The starting design is a 65-residue minibinder modelled against a TauD/TfdA-like domain-containing protein from Alphaproteobacteria. Every structure here is computed, and every verdict on binding comes from a predicted interface score, not a measurement.

Starting design: MDIDPRKMDDPEYSKKFIREVNVSDLTDEQLSLGANRLGDLNEKGKIDELSDEEFDKFAPLILGH

Target: MSITISPYPKALGAEITGVRLSSSCDDELIAAIKSALHEHLVLVFRDQSLEPGEQVAFSERFGKLVVRVSGEFLHPEYPPILILSNRIIDGKAEGATDAYAGSHWHSDLTYAQKPSFGSMLHAIEVAKEGGDTAWANMYAAFAALPEDTKMRIGNLKAIHIRDRRKNPRAGISDTFDRDVNEYYDIKVPDSLHPMVRTHPITGQKSLYVSPRFTVAIDGIDNIEGQRLLDELFEHQKKPEFIYQHKWEVGDLVFWDNSATIHLACGGLKPYDIRKLHRTSIAGSIPY

Predicted structure:
């Protein structure tokens, strides 16, 4: 089976053509997709009509799938699928919404001891305007740092916390959020991770902080740590690091969560509906 | 309350809608609209222009992830 890889003229991202994704993709194709992912970090497959069970089976070819700990917004037949949706049905949210939770640059699950390796989003319903997702290349962001900054952070760790109310950059809307541990009677951890992460497969170094979950730098003066984080967060948002994806129905996007941060860009029109299916692949302890 | 869809892109109209509605009277489509407009106000840094009570009308539909 032959695929065509068409890199975007951006810091990351490639469109993959010549394949219809399914549970029966052969090992050679899976290996080619893995190689493309490590090189391009974000892979875009247009016009894929994967059923939910096929998305799960395809995703499992890349590792064990993560199921959301709260159990909220799981697909009723396929729990590894998180439903992202802004639709209301019978007075209740159909799925998780990006309107709040995705509005800060982040890498998924960095508050966990083993953040996810990568995720796939399959676009079920899209809006004509708005609802884009942006990814930023954290290899490029790290490489572009001043050398003294690279040396300074190279042996530092940062603290990652899920609870936005504990984040010094929390806004007023964060004070109304719920404590997921208390609300769901669960134990979502806080974690300490290196500020410079080595990719477990490629060995490449990435800048491993994000505004959504990184709350402090361990082992340095907190005022100075917050100034450094502000500098890094502004650096990460530079346009030269970013690919912004405009969704089309049937898009399946697969990204490397360890080497990128991403953002739900918002901007949906008042009546527009956006619905995606997400699968997430288990990762490892950052080093 | 009568909703003019041509005005719902305007943050001032969105705030008026949120302030004036009785959530129990809304259809699913209108609940979706209110939730989307609360999210839009948050994106624009205008969420603090609502009272806690006004915010709480739609917050359960977008928080808790």
């Amino acid at each position: 089976m032959s695929i065509t890889i068409s890199p975007y003229p951006k810091a990351l991202g490639a469109e993959i053509t010549g394949v219809r994704l399914s549970s029966s993709c052969d090992d050679e194709l899976i290996a080619a997709i893995k190689s493309a992912l490590h090189e391009h970090l974000v892979l875009v497959f247009r016009d894929q009509s994967l059923e939910p069970g096929e998305q799960v089976a395809f995703s499992e070819r890349f590792g064990k799938l993560v199921v959301r700990v709260s159990g909220e917004f799981l697909h009723p037949e396929y729990p590894p699928i998180l439903i992202l949706s802004n639709r209301i049905i019978d007075g209740k949210a159909e799925g998780a919404t990006d309107a709040y939770a995705g509005s800060h640059w982040h890498s998924d699950l960095t508050y966990a001891q083993k953040p996810s390796f990568g995720s796939m989003l399959h676009a079920i319903e899209v809006a004509k305007e708005g609802g884009d997702t942006a990814w930023a290349n954290m290899y490029a962001a790290f490489a572009a740092l001043p050398e003294d900054t690279k040396m300074r952070i190279g042996n530092l760790k940062a603290i990652h916390i899920r609870d936005r109310r504990k984040n010094p950059r929390a806004g007023i809307s964060d004070t109304f959020d719920r404590d997921v541990n208390e609300y769901y009677d669960i134990k979502v951890p806080d974690s300490l991770h290196p500020m410079v992460r080595t990719h477990p497969i490629t060995g490449q170094k990435s800048l491993y902080v994000s505004p959504r979950f990184t709350v402090a730098i361990d082992g340095i003066d907190n005022i100075e740590g917050q100034r450094l984080l502000d500098e890094l967060f502004e650096h990460q948002k530079k346009p030269e690091f970013i690919y912004q994806h405009k969704w089309e129905v049937g898009d399946l996007v697969f990204w490397d969560n360890s080497a990128t941060i991403h953002l739900a860009c918002g901007g949906l029109k008042p009546y527009d509906i956006r619905k995606l299916h997400r699968t997430s692949i288990a990762g490892s302890i950052p080093y | 309350m009568d909703i003019d869809p041509r005005k719902m892109d305007d943050p001032e109209y969105s705030k008026k809608f949120i302030r004036e509605v009785n959530v129990s009277d809304l259809t699913d489509e209108q609940l979706s609209l209110g939730a989307n407009r609360l999210g839009d106000l948050n994106e624009k840094g205008k969420i603090d222009e609502l009272s806690d009570e006004e915010f709480d009308k739609f917050a359960p539909l977008i928080l808790g992830h």

The binder sits mostly on target loops. Its second helix lays Asp28, Leu31 and Ser32 against target Ile88 and reaches the backbone of target Gly267 with Glu43. Binder Pro5, Met8 and Asp9 cover target Lys269 to Tyr271, while Phe55 and Leu63, in the binder's third helix, rest on target Phe176.

Trial 1 combines Asp40→Tyr and His65→Arg, and predicted affinity rises. The binder's terminal residue leaves target Phe73, Ala96 and Arg162 to lie against Tyr183, while position 40 has no stable contact before or after. Neither replacement can be credited alone, and both enter the parent sequence, the running best on which each trial builds.

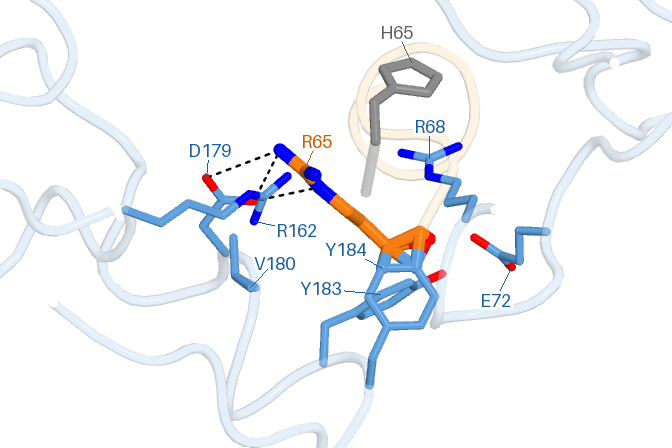
His65→Arg near target Glu72, Arg162 and Tyr183, with the old side chain gray, the new one orange and target residues blue. The close-ups each come from a single predicted structure, whose polar contacts are dashed; a bond that most other predictions lack is treated as absent in the text.

Trial 2, Gly64→Arg, is inferior to the parent sequence by the score. This tail glycine only grazes target Arg68, Glu72, Phe73 and Tyr184. The variant cannot be placed reliably, so a need for glycine's small size or flexibility is only a guess.

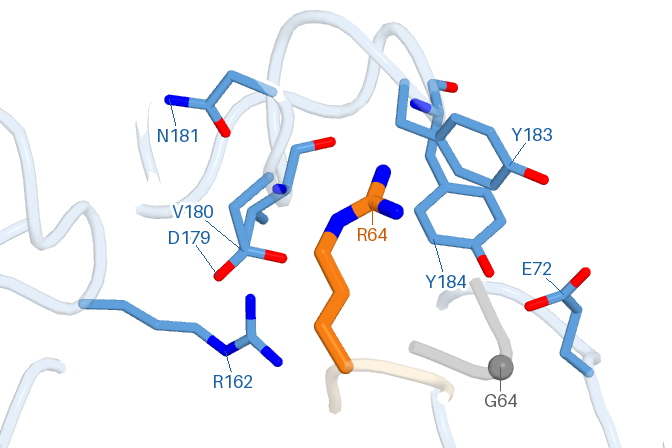
Gly64→Arg, overlaid on the earlier pose, near target Glu72, Arg162 and Tyr184.

With Asn42→Glu and Ile47→His in trial 3, predicted affinity falls. In the parent sequence, Ile47 rests on target Ser173 and Asn42 skims target Tyr100 and Ser103. No dependable pose emerges to show which replacement does the harm.

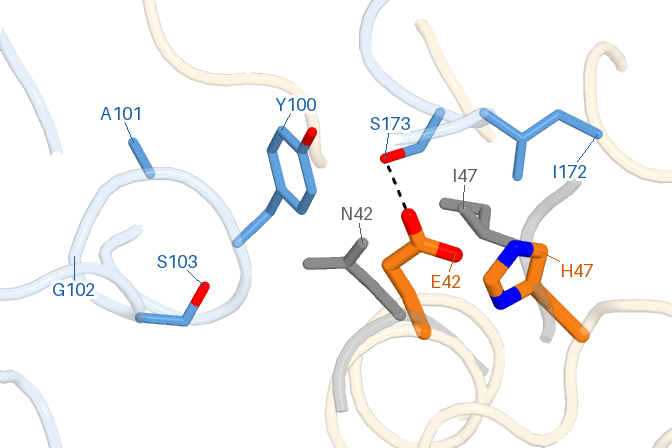
Asn42→Glu and Ile47→His beside target Tyr100, Ser103 and Ser173.

Trial 4 pairs Arg6→Ser with Arg37→Gly, and predicted affinity rises sharply. The new residues merely brush target Tyr271 and Pro270, respectively. Elsewhere, binder Asp9 settles against target Lys269 and Tyr271, and binder Ser32 gains a hydrogen bond to the target Ile88 backbone, though other contacts lapse. Shedding long, positive side chains may let the binder seat better near target Lys269. Both replacements are carried forward.

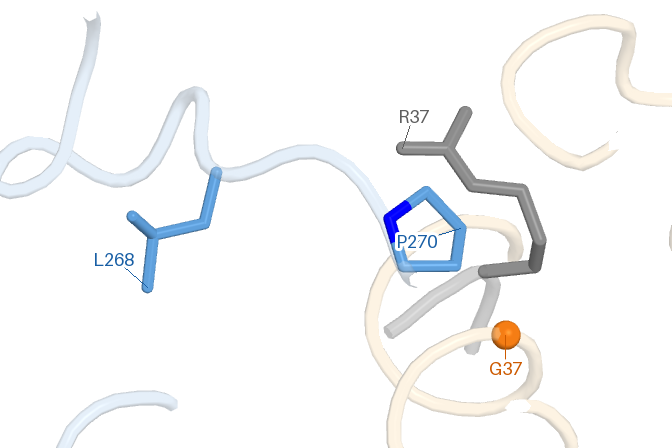
Arg37→Gly next to target Leu268 and Pro270.

Trial 5, Asp9→Gln with Gly64→Glu, is far inferior by the score. Glu64 forms a salt bridge with target Arg68, but the pose shifts and position 9 no longer lies against target Lys269 and Tyr271. Binder Ser32 and Asn36 lose their hydrogen bonds to the target backbone at Ile88 and Asn86, which plausibly outweighs the new charge pair.

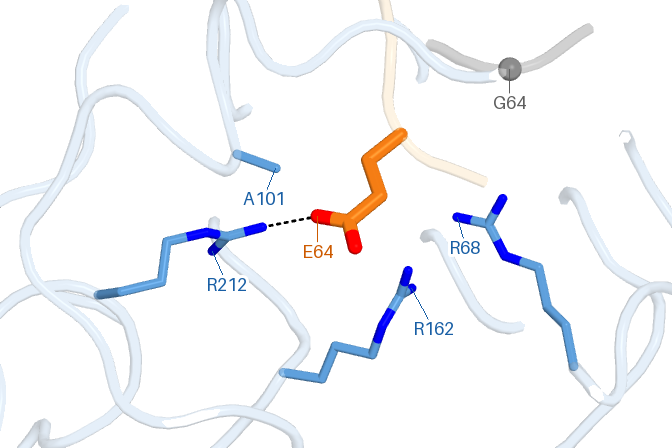
Gly64→Glu, with the old binder overlaid on the new pose, near target Arg68 and Ala101.

In trial 6, Asp28→Ser and Glu43→Gln make predicted affinity fall. Gln43 keeps the hydrogen bond to target Gly267 but leaves Gly266. Ser28 still bonds to the target Asp90 backbone, yet gives up the bond to Gly91 and the packing along Ile88 to Asp90. Aspartate's fit may be worth its unfavorable closeness to another acid.

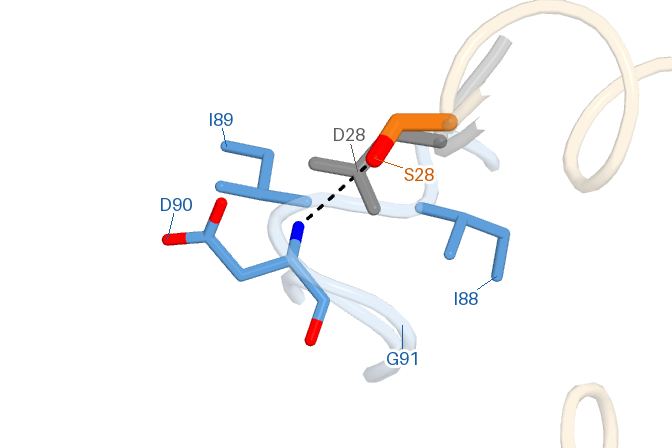
Asp28→Ser along target Ile88, Ile89, Asp90 and Gly91.

Trial 7 makes Tyr40→Phe, and predicted affinity falls steeply. In the current parent sequence, Tyr40 leans on target Pro270. Phenylalanine keeps the ring and lacks only the hydroxyl, yet yields no trustworthy pose. The hydroxyl appears important, although the contacts do not say why.

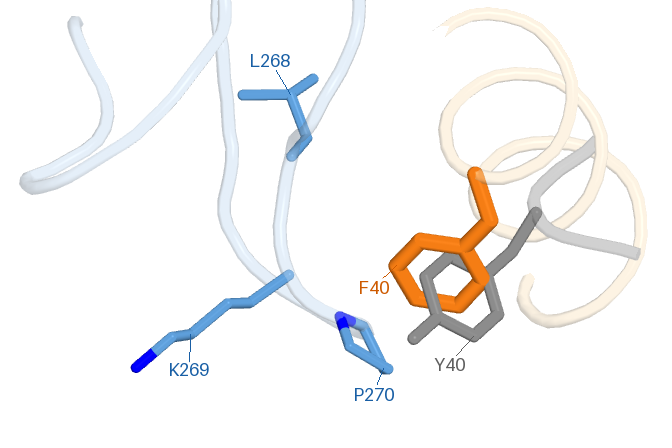
Tyr40→Phe beside target Leu268, Lys269 and Pro270.

Trial 8 joins Asp28→Ser to Asn42→Val and is far inferior by the score. Val42 gains packing against target Tyr100, but Ser28 again surrenders most of aspartate's hold on the target's Ile88 loop. That shared loss casts suspicion on Ser28, though it is not tested alone and may not explain the larger drop here.

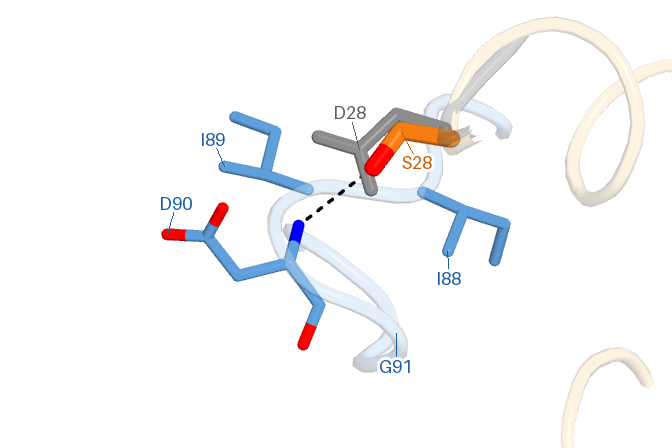
Asp28→Ser beside the target loop from Ile88 to Gly91.

Asp56→Leu, in trial 9, leaves predicted affinity about level. Leucine removes a negative charge near target Asp179 but makes only glancing contact with target Arg178. The repulsion apparently costs little, and the parent sequence stands.

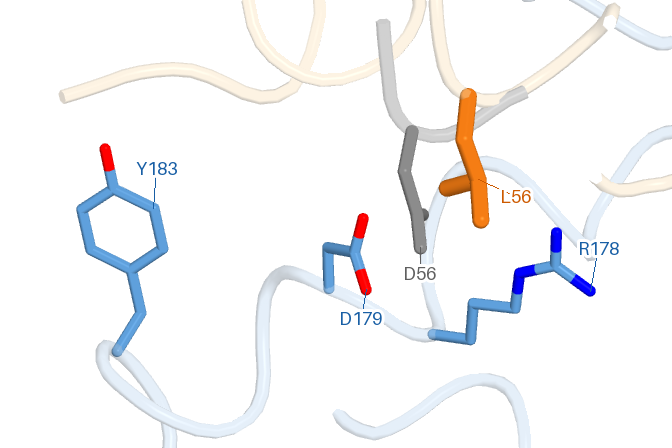
Asp56→Leu near target Arg178, Asp179 and Tyr183.

Trial 10 introduces Asn36→Met and Gly37→Ile, and predicted affinity falls a long way. Binder Asn36 bridges separate target loops by hydrogen bonding to the backbones of Asn86 and Pro270. Methionine has no amide to do this, and isoleucine adds branched bulk next door. Either could be responsible, and the variant's placement is uncertain.

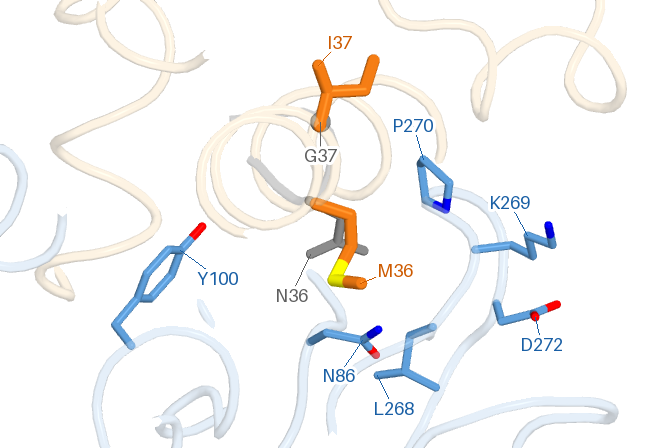
Asn36→Met and Gly37→Ile near target Asn86, Leu268 and Pro270.

Trial 11, Gly37→Met with Pro60→Tyr, is greatly inferior by the score. Met37 presses on target Pro270, while Tyr60 hardly reaches target Gly91. Binder Asn36 loses its bond to target Asn86, suggesting that bulk at position 37 disturbs its neighbor, though Tyr60 may contribute.

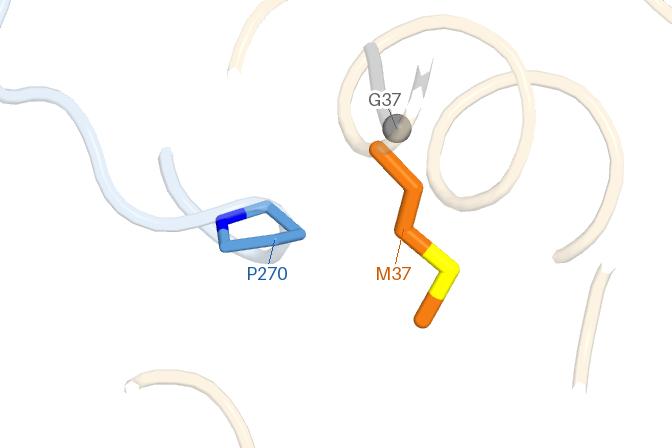
Gly37→Met beside target Pro270.

With Gly45→Pro and Arg65→Val in trial 12, predicted affinity falls heavily. Binder Gly45 has no lasting target contact, and Arg65 only skirts target Glu72 and Tyr183, so contacts explain little. Proline might distort the loop after the second helix, but there is no reliable pose to support this.

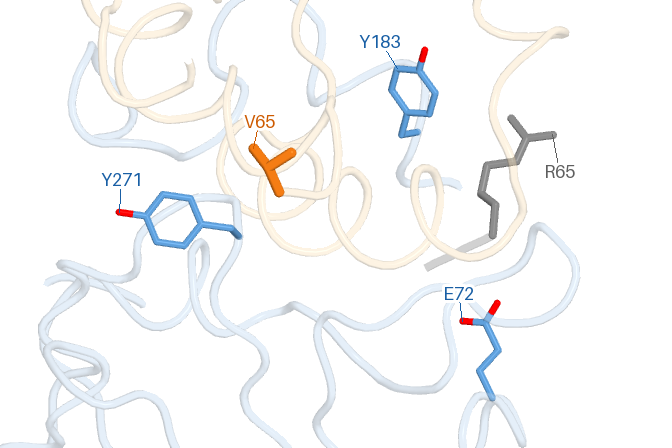
Arg65→Val, overlaid on the earlier pose, with target Glu72, Tyr183 and Tyr271.

Trial 13, Gly39→Gln and Asn42→Ser, is roughly tied with the parent sequence by the score. Gln39 reaches target Ala99, and Ser42 stays at the fringe of target Phe176. The added packing brings no clear net benefit, and neither replacement is kept.

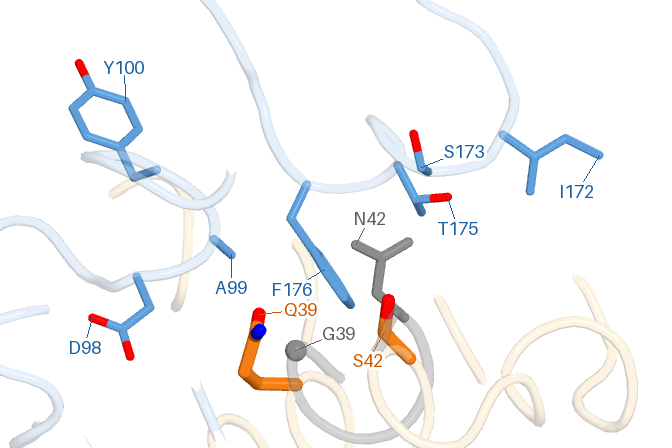
Gly39→Gln and Asn42→Ser near target Ala99, Tyr100 and Phe176.

Trial 14 combines Gly37→Leu and Leu63→Val, and predicted affinity falls. Leu37 meets target Pro270, while Val63 gains packing with target Phe73 and Tyr184 and a backbone hydrogen bond to target Thr97. However, a larger residue 37 again coincides with binder Asn36 releasing target Asn86, which may matter more than these gains.

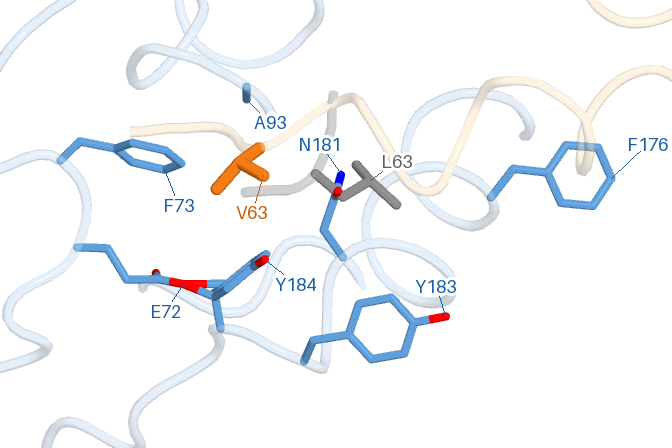
Leu63→Val among target Phe73, Phe176 and Tyr184.

Trial 15, Asp9→Glu, is far inferior by the score. Glutamate keeps the charge and forms a salt bridge with target Lys269, but leaves target Tyr271. As in trial 5, binder Met8 comes off target Pro270, and binder Ser32 and Asn36 lose their bonds to target Ile88 and Asn86. One extra methylene seems enough to unsettle distant parts of the interface.

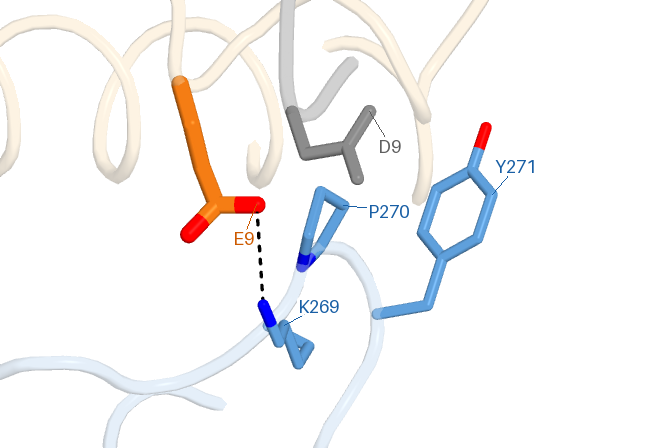
Asp9→Glu beside target Lys269, Pro270 and Tyr271.

After Pro5→Leu and Phe55→Tyr in trial 16, predicted affinity is essentially unchanged. Position 5 remains marginal to target Tyr271. Tyr55 adds hydrogen bonds to the target backbone at Phe176 and Arg178 but loses packing with Asp179. The new bonds may only repay the cost of taking a hydroxyl out of water, and the parent sequence stays.

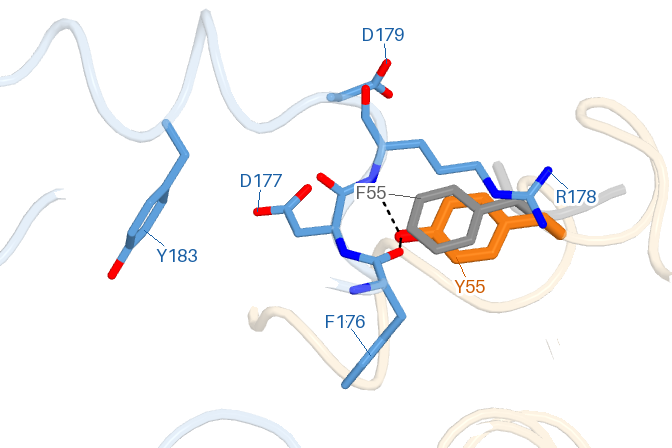
Phe55→Tyr beside target Phe176, Arg178 and Asp179.

Trial 17 makes Gly39→Ile, and predicted affinity rises. Where glycine scarcely met target Tyr100, isoleucine fits against target Ala99 and Phe176, and binder Leu63 gains contact with that tyrosine. A branched hydrophobic side chain probably fills this nonpolar gap better than the glutamine of trial 13, which reached only Ala99. The replacement is kept.

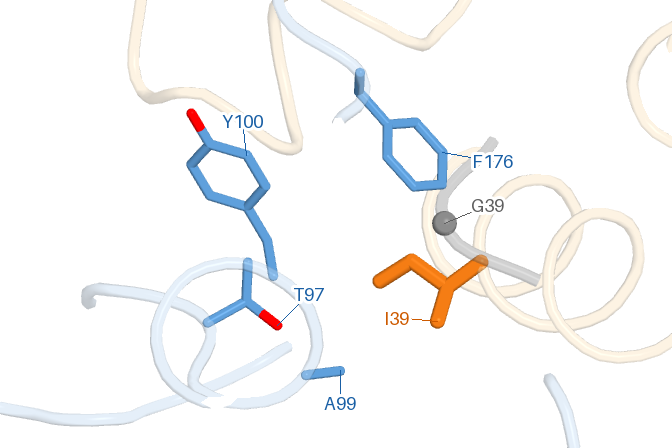
Gly39→Ile among target Thr97, Ala99, Tyr100 and Phe176.

The best design overall carries Arg6→Ser, Arg37→Gly, Gly39→Ile, Asp40→Tyr and His65→Arg. It is far superior to the start by the score, and its interface is predicted with confidence.

Final design: MDIDPSKMDDPEYSKKFIREVNVSDLTDEQLSLGANGLIYLNEKGKIDELSDEEFDKFAPLILGR

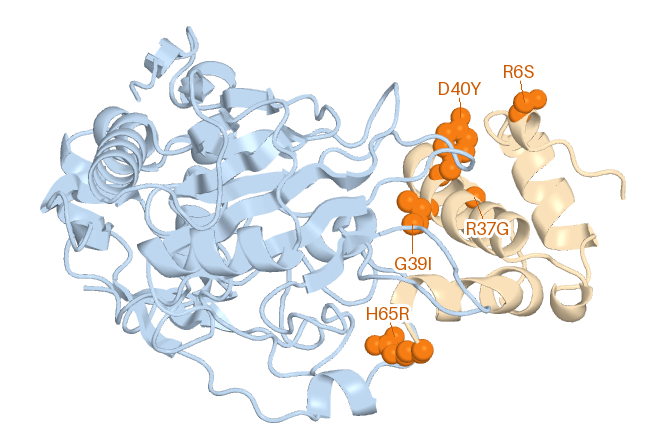
The whole final complex, with the target pale blue, the binder pale orange and side chains that differ from the start as orange spheres.

The predictions favor a binder whose second helix ties together the target loops around Ile88 and Pro270. Short polar side chains suit the exposed target backbone there: binder Asp28 bonds to Asp90 and Gly91, binder Ser32 to Ile88, and binder Asn36 to Asn86 and Pro270. Single replacements give the clearest preferences, namely aspartate at binder position 9 against target Lys269 and Tyr271, tyrosine at 40 against target Pro270, and hydrophobic isoleucine at 39 between target Ala99 and Phe176. In the final model, binder Phe55 also covers target Phe176, binder Asp52 and Asp56 pair with target Arg178, and binder Arg65 pairs with target Asp177, although positions 55 and 56 appear tolerant of change.

Paired replacements suggest, less firmly, keeping Asp28 and Asn36 and avoiding bulk at binder position 37. Both charged substitutes for binder Gly64 appear in designs with lower predicted affinity. Above all, the predictions discourage gaining a salt bridge or extra packing at the expense of the second helix's hydrogen bonds to the target backbone.